Scientist: What kind of surface does this nanobody cover on the SCP2 domain-containing protein from Myxococcia?

The target is: MTDIFRYWTPEFAEYYVAALNDDAGFQKAARKFEDVITLVCLDTPDGKDVCQTLHIDRGRVRQDLEVEDAPGAMRARPFDKKVTMARTTTPYAIWCRLDRGQMNVAQALVSPDYKVEGPKLKIARSLGVLNALSAVASKLPKSY

The starting binder is: EVQLVESGGGLVQAGGSLRLSCVASGITVSTAVIAWYRQPPGNERDWVATIFEGKIDYADSVKGRFTVSRDNAKNTLYLQMNSLEPEDTATYYCWDFVNEIWGQGTLVTVSS

A model of the two together, with the target as the first chain:
């Protein structure tokens, strides 16, 4: 039986990565994708800032996870294209709206509520992979 | 410098139609990622539609009534709004994703 973890906790992040590696839909969507995507969640209910960096190699995923007390030093970290293709930053409440289907990924990508850093046209062209990432997260049991 | 200028707003009766324009300079609309947003009086900006490389995504609330198109020769994006309802009353904005630039907006008022 899988425990119920709060969205954007280290426990959920580990569960999510395992689910990505087992999901046939994600494997198909990412079969030609080899890059690094960084997702940042500010002001979680636990008072944290969370930075999840996903290393994706044609459907296989590993993560680096950083957790700081909010407001964290990560908020001042400059974007570094040598570390990640894209970094997307928004508060916990906004991530929850996406996860609950109250907005879709295409809307979120161009939303001023999401700070998107990196080569914007390449990120837009990666929408299929981004949709697949969101789809796996949304179907996993979690609390908010 | 990148600029987006909206025009074509005005007063229209419910059930009517209106076409908004978003004229771009400093970018090419055919390759840009541009979104239409609207801000109803006293409310947050709501996403309306996004166009990128011929693919257009619409908010559920406007699907079937609103259509995005472009005229590359005029470097202009259009929002055709049909079957307008009082709930469509808002200031309408273009947003350029790549440069993070808003237009100044154009007001649409739909009277019942």
């Amino acid at each position: 039986m899988t425990d119920i973890f709060r969205y954007w906790t280290p426990e959920f992040a580990e569960y999510y990565v395992a689910a990505l590696n087992d999901d046939a839909g994600f494997q198909k969507a990412a079969r030609k994708f080899e890059d690094v995507i960084t997702l940042v969640c500010l002001d979680t209910p636990d008072g944290k800032d969370v930075c999840q960096t996903l290393h994706i190699d044609r459907g296989r995923v590993r993560q680096d996870l950083e957790v700081e007390d909010a407001p964290g030093a990560m908020r001042a970290r400059p974007f570094d294209k040598k570390v990640t293709m894209a970094r997307t930053t928004t508060p916990y409440a906004i991530w929850c709206r996406l996860d609950r289907g109250q907005m879709n990924v295409a809307q979120a990508l161009v939303s001023p509520d999401y700070k998107v850093e990196g080569p914007k046209l390449k990120i837009a062209r990666s929408l299929g992979v981004l949709n697949a990432l969101s789809a796996v997260a949304s179907k996993l049991p979690k609390s908010y | 410098e990148v600029q987006l200028v909206e025009s074509g707003g005005g007063l229209v009766q419910a059930g009517g139609s209106l076409r908004l324009s978003c004229v771009a300079s400093g970018i090419t609309v055919s390759t840009a990622v541009i979104a239409w947003y609207r801000q109803p009086p006293g409310n947050e900006r709501d996403w309306v539609a996004t166009i990128f490389e011929g693919k257009i995504d619409y908010a559920d609330s406007v699907k079937g009534r609103f259509t995005v198109s472009r005229d590359n020769a005029k470097n202009t994006l259009y929002l055709q709004m049909n079957s307008l309802e009082p709930e469509d009353t808002a200031t309408y904005y273009c947003w350029d994703f790549v440069n993070e630039i808003w237009g100044q907006g154009t007001l649409v008022t739909v009277s019942s």

Colleague: A mostly helical patch, where the target's Ala106, Leu109, Val110, Leu121 and Ala124 offer nonpolar surface beside the charged Lys120 and Arg125. All three CDRs and some framework residues meet it, numbered here sequentially rather than by an antibody scheme. The structures come from models, and every binding effect is predicted from them, not measured.

Scientist: What does E53L do in CDR2?

Colleague: Computed binding goes up, and the substitution is kept. The binder's Glu53 forms a salt bridge with the target's Arg125, whereas Leu53 rests against both Arg125 and Ala124. Nearby, binder Phe52 leaves Arg125 for target Ala106, Leu109 and Leu127. Broader nonpolar packing seems to outweigh the charge pair.

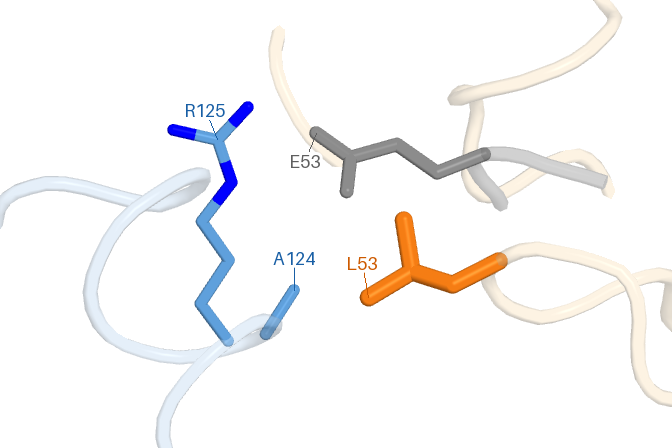
E53L beside Ala124 and Arg125, with the old side chain gray, the new one orange and target residues blue. Each close-up shows one of several predicted models, with close polar atoms joined by dashes; the description keeps to bonds found in a majority of the models.

Scientist: And D57Y/F97V/V98K?

Colleague: That variant underperforms badly in silico, with no reliable pose. In the best design so far, binder Asp57 only grazes the target, but Phe97 in CDR3 covers target Leu109, Val110, Val116 and Lys120, while binder Val98 meets Lys120 and Leu121. Losing the ring or putting a positive charge near Lys120 could each hurt.

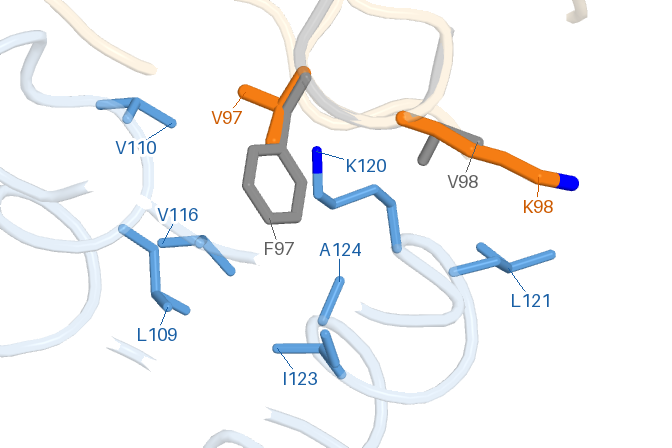
F97V/V98K laid onto the earlier pose, near target Leu109, Val110, Lys120 and Leu121.

Scientist: What about F97W alone?

Colleague: It is predicted to be very harmful. Tryptophan is bulkier than the phenylalanine lying against target Leu109 and Val110, so it may not fit these surroundings, but there is no dependable pose to confirm that.

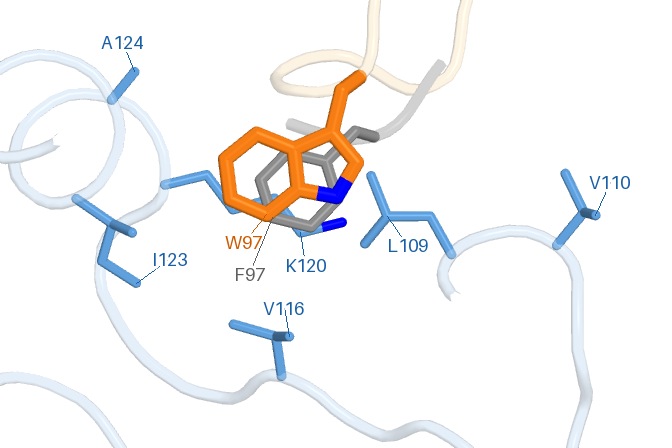
F97W among target Leu109, Val110, Val116 and Lys120.

Scientist: How does L53Y/D57P fare?

Colleague: Computed binding drops sharply, and the binder's placement becomes uncertain. Tyrosine replaces the leucine touching target Ala124 and Arg125, while proline restricts the CDR2 backbone at a position with little contact. Either could be responsible.

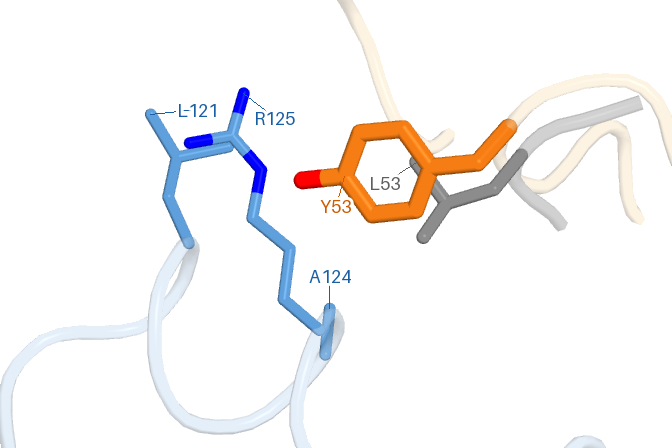
L53Y beside target Leu121, Ala124 and Arg125.

Scientist: And V33I/T50P/L53Y?

Colleague: It underperforms in silico. Beforehand, binder Val33 in CDR1 skims target Val110 and Ala124, and binder Thr50 sits against Val110. Proline might distort that support, or Tyr53 might fit poorly, but without a trustworthy pose the cause stays open.

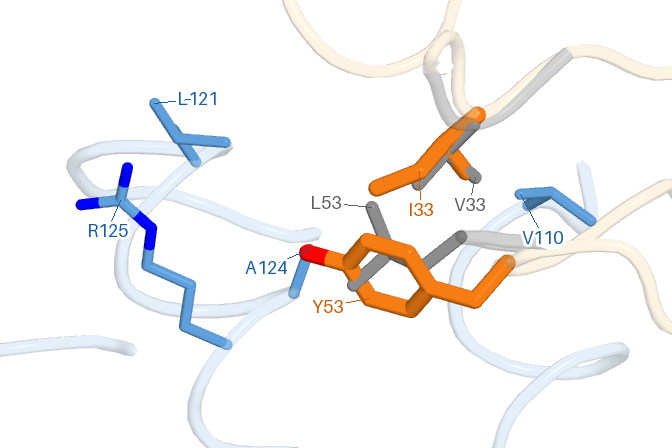
V33I/L53Y near target Val110, Leu121, Ala124 and Arg125.

Scientist: What happens with T50V?

Colleague: It is predicted to be helpful, and joins E53L in the best design so far. Both side chains touch target Val110, but valine replaces threonine's hydroxyl with a methyl group, which probably suits that nonpolar neighbor better at nearly the same size. Binder Phe52 now reaches Val110 too.

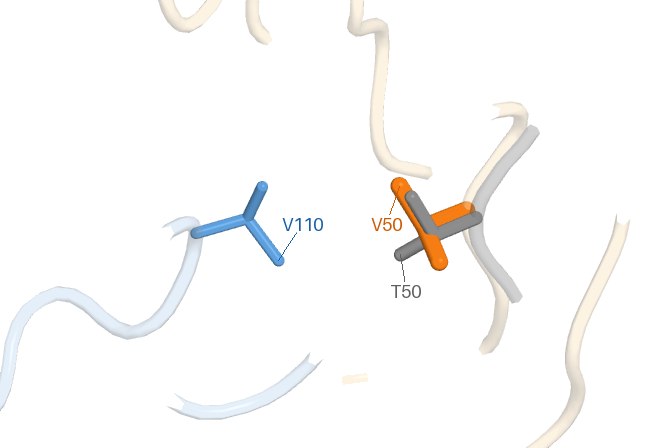
T50V next to target Val110.

Scientist: With Val50 in the binder, what does F97W do?

Colleague: Computed binding goes far down. Trp97 keeps the contacts with target Leu109, Val116 and Lys120 but loses Val110, and the pose shifts. Binder Ala35 and Phe52 also leave Val110, and binder Tyr37 leaves target Pro112. New contacts, including binder Trp47 against Val110, apparently fail to compensate.

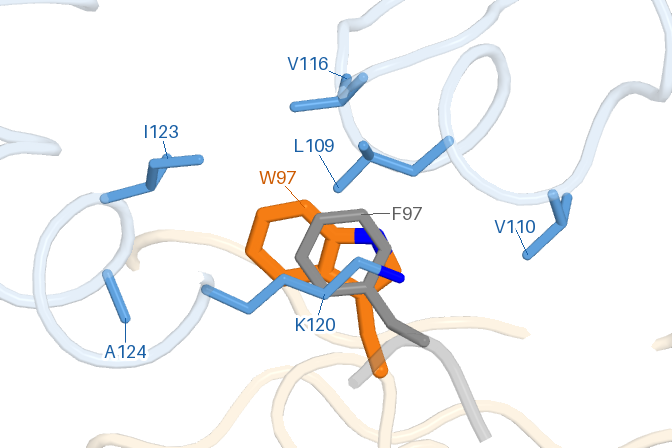
F97W with target Leu109, Val110, Val116 and Lys120.

Scientist: And V98I, in CDR3?

Colleague: It is predicted to be harmless but no real gain, so it is not kept. Val98 touches target Lys120 and Leu121, while Ile98 touches only Lys120. The position seems to tolerate a slightly larger branched side chain.

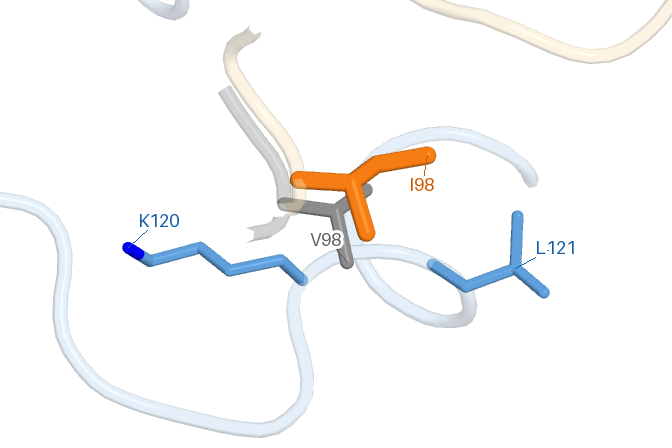
V98I beside target Lys120 and Leu121.

Scientist: What comes of V33I/V50A/F52H?

Colleague: A large fall in computed binding, with no convincing pose. Binder Phe52 spans target Ala106, Leu109, Val110, Ala124 and Leu127, an oily surface that may suit the more polar histidine poorly. Alanine at binder position 50 also offers Val110 less to lean on. Neither effect can be separated from that of V33I.

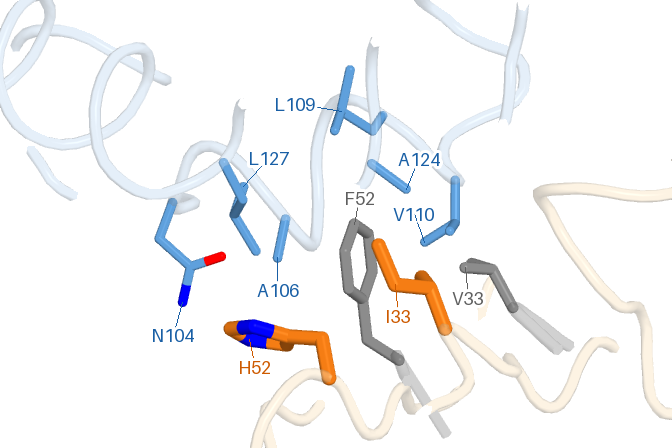
V33I/F52H near target Ala106, Leu109, Val110, Ala124 and Leu127.

Scientist: How about F97W/V98I?

Colleague: The pair underperforms severely in silico. Trp97 adds a backbone hydrogen bond with target Lys120, and Ile98 extends to target Ala124. Yet the binder shifts, and its Ala35, Phe52 and residue 97 all lose Val110. The local gains seem too small to pay for that displacement.

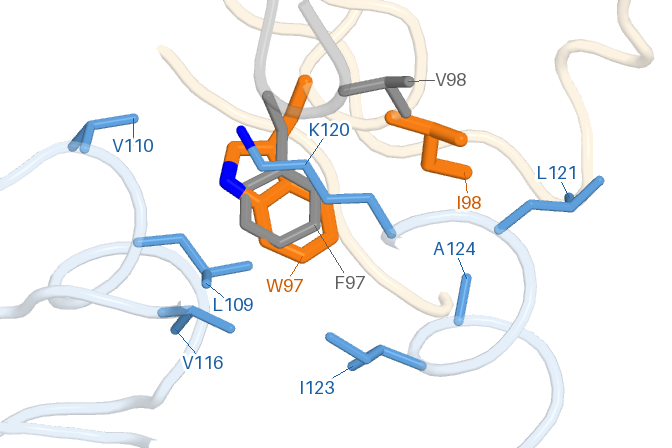
F97W/V98I among target Leu109, Val110, Lys120, Leu121 and Ala124.

Scientist: And D57N/F97W?

Colleague: This variant is predicted to be harmful. Asn57 preserves the hydrogen bond that Asp57 makes to target Asn104 at this stage and adds contact with Gln107. Trp97 trades target Val110 for Ile123, however, and binder Ala35 and Phe52 again slip off Val110, which likely explains the loss.

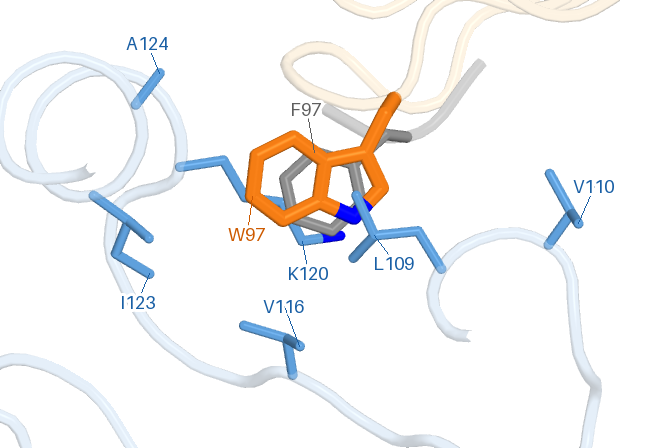
F97W near target Leu109, Val110, Lys120 and Ile123.

Scientist: What does T31S/L53R/F97G give?

Colleague: Computed binding falls steeply, and no clear pose emerges. Binder Thr31 only brushes target Leu121, so the other substitutions are likelier causes. Glycine removes the entire ring that covers target Leu109 and Val110, and arginine brings a like charge toward target Arg125.

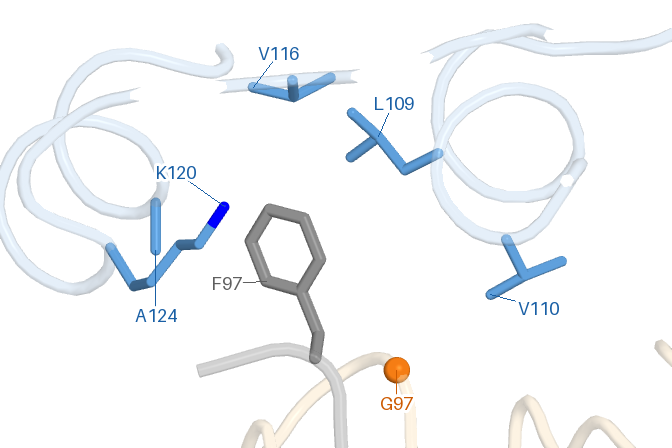
F97G beside target Leu109, Val110, Val116 and Lys120.

Scientist: And F52V/F97W/V98I?

Colleague: It outperforms the best design so far in silico, and all three substitutions are carried forward. Val52 covers less than Phe52, retaining target Ala124 and Leu127. Trp97 now holds target Leu109, Val110, Val116 and Lys120, with a hydrogen bond to Leu109's backbone and a backbone hydrogen bond with Lys120. Ile98 keeps Lys120 and Leu121. Binder Val50 gains target Ala106, while binder Asp57 loses its bond to Asn104.

Only F52V distinguishes this variant from the poorly performing F97W/V98I. Since binder positions 52 and 97 both reach Leu109 and Val110 when they are phenylalanines, shrinking one plausibly makes room for tryptophan at the other.

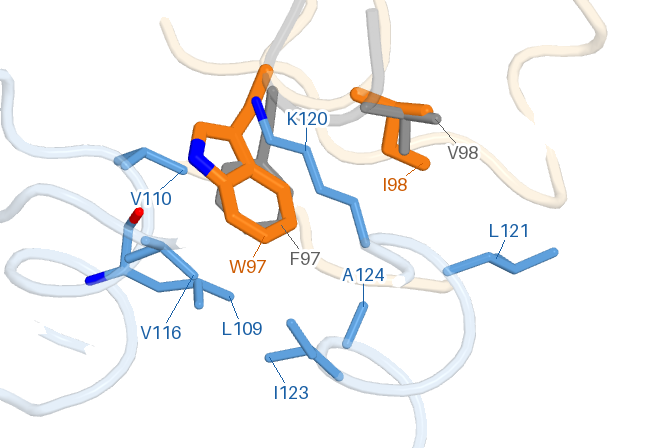
F97W/V98I with target Leu109, Val110, Val116, Lys120 and Leu121.

Scientist: What about V50I/V52P?

Colleague: It is predicted to be strongly harmful. Ile50 keeps target Ala106 but loses Val110, and Pro52 meets Ala106 instead of Ala124 and Leu127. Binder Trp97 also loses Val110 and its hydrogen bond to Leu109, so a change in CDR2 appears to unsettle CDR3 as well.

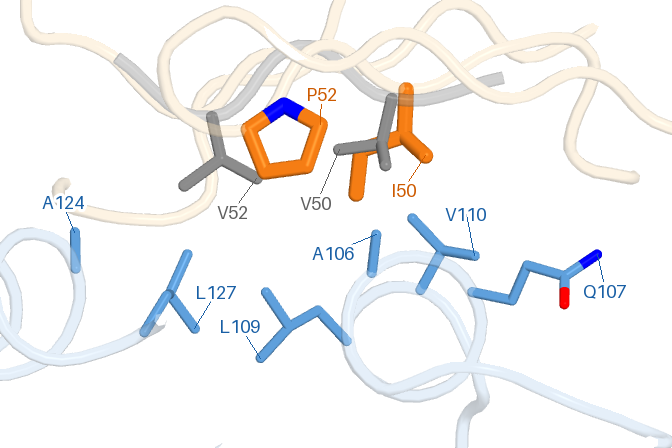
V50I/V52P near target Ala106, Val110, Ala124 and Leu127.

Scientist: How does V50E do?

Colleague: Computed binding goes down a long way. Glutamate still touches target Ala106 but gives up Val110. Binder Tyr37 loses its hydrogen bond to Val110's backbone, though binder Trp95 gains one, and binder Val52 and Ile98 each lose some packing. A charge is probably costly to bury against this nonpolar spot.

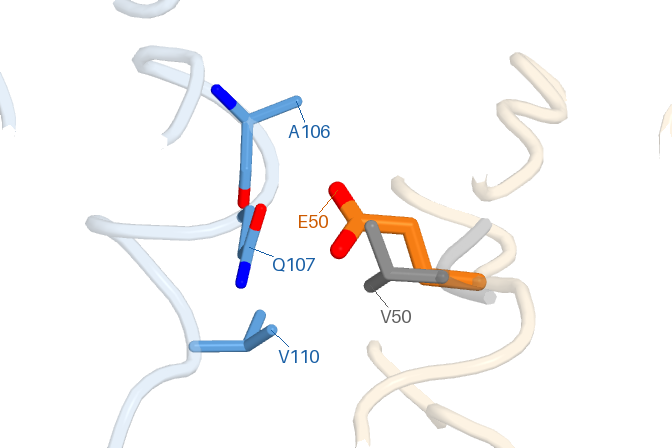
V50E beside target Ala106, Gln107 and Val110.

Scientist: And T31V/V50G?

Colleague: In silico it underperforms by a wide margin, with no reliable placement. Binder Thr31 is peripheral, whereas Val50 lies against target Ala106 and Val110. Glycine removes that side chain and loosens the backbone, making it the likelier cause, though the variant does not isolate it.

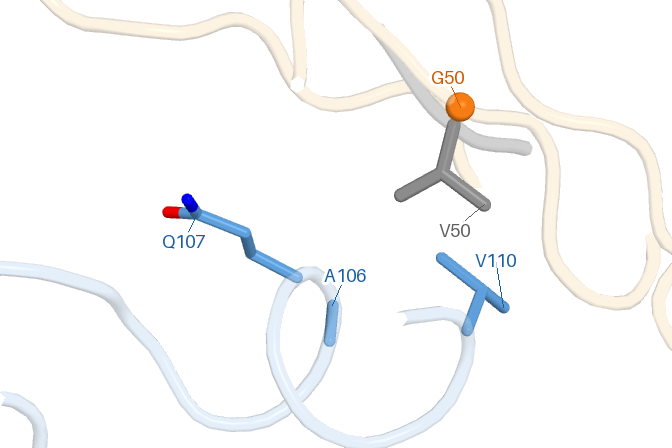
V50G near target Ala106, Gln107 and Val110.

Scientist: What does W95Y/E100D do in CDR3?

Colleague: The pair is predicted to be helpful and is kept. By now Trp95 only grazes target Val110, as does Tyr95. The shorter Asp100 loses Glu100's salt bridge to target Lys120 and makes no lasting contact. These contacts do not explain the gain.

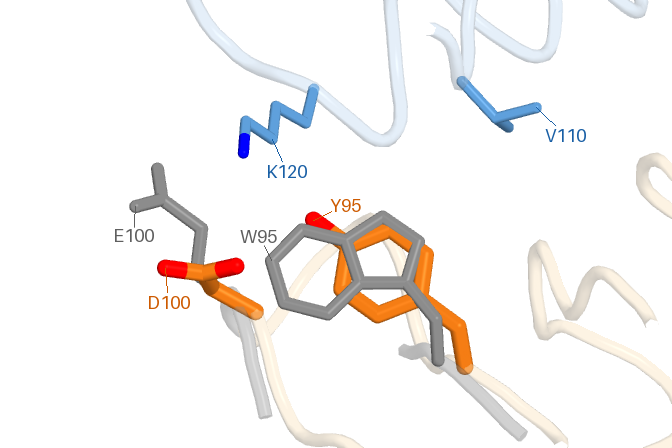
W95Y/E100D with target Val110 and Lys120.

Scientist: Which design is best overall?

Colleague: The one carrying T50V/F52V/E53L/W95Y/F97W/V98I/E100D. Its predicted binding is far better than the starting design's, and its interface is modelled with confidence.

Its sequence is: EVQLVESGGGLVQAGGSLRLSCVASGITVSTAVIAWYRQPPGNERDWVAVIVLGKIDYADSVKGRFTVSRDNAKNTLYLQMNSLEPEDTATYYCYDWINDIWGQGTLVTVSS

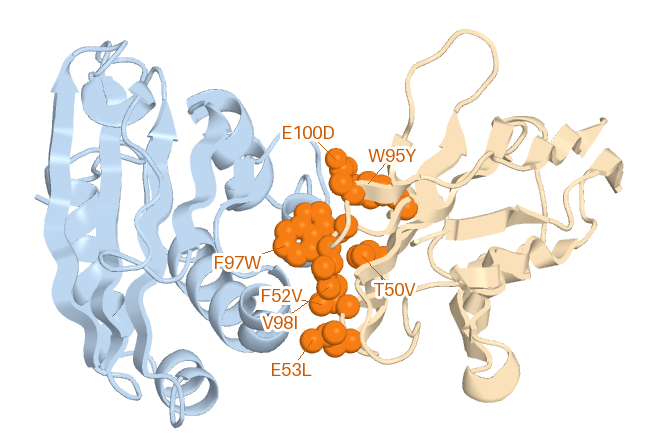
The whole final complex, with the target pale blue, the binder pale orange and side chains that differ from the start as orange spheres.

Scientist: So what does this target want from a binder?

Colleague: The predictions favor closely fitted nonpolar side chains around target Val110, supplied by binder Ala35, Val50 and Trp97, with framework Tyr37 bonding to Val110's backbone. Alongside, they favor the binder's aliphatic Val52 and Leu53 around target Ala124, and valine or isoleucine at binder position 98 against Lys120 and Leu121. The starting salt bridges appear dispensable.

Binder position 97 does best with an aromatic ring, but tryptophan is favored only together with the smaller Val52, so those sizes should be chosen jointly. The predictions argue against a negative charge at position 50 and against bulk that displaces the binder from its seat on Val110. Less certainly, because those substitutions come in combinations, they also disfavor prolines in CDR2 and cutting back the side chains at positions 50 and 97.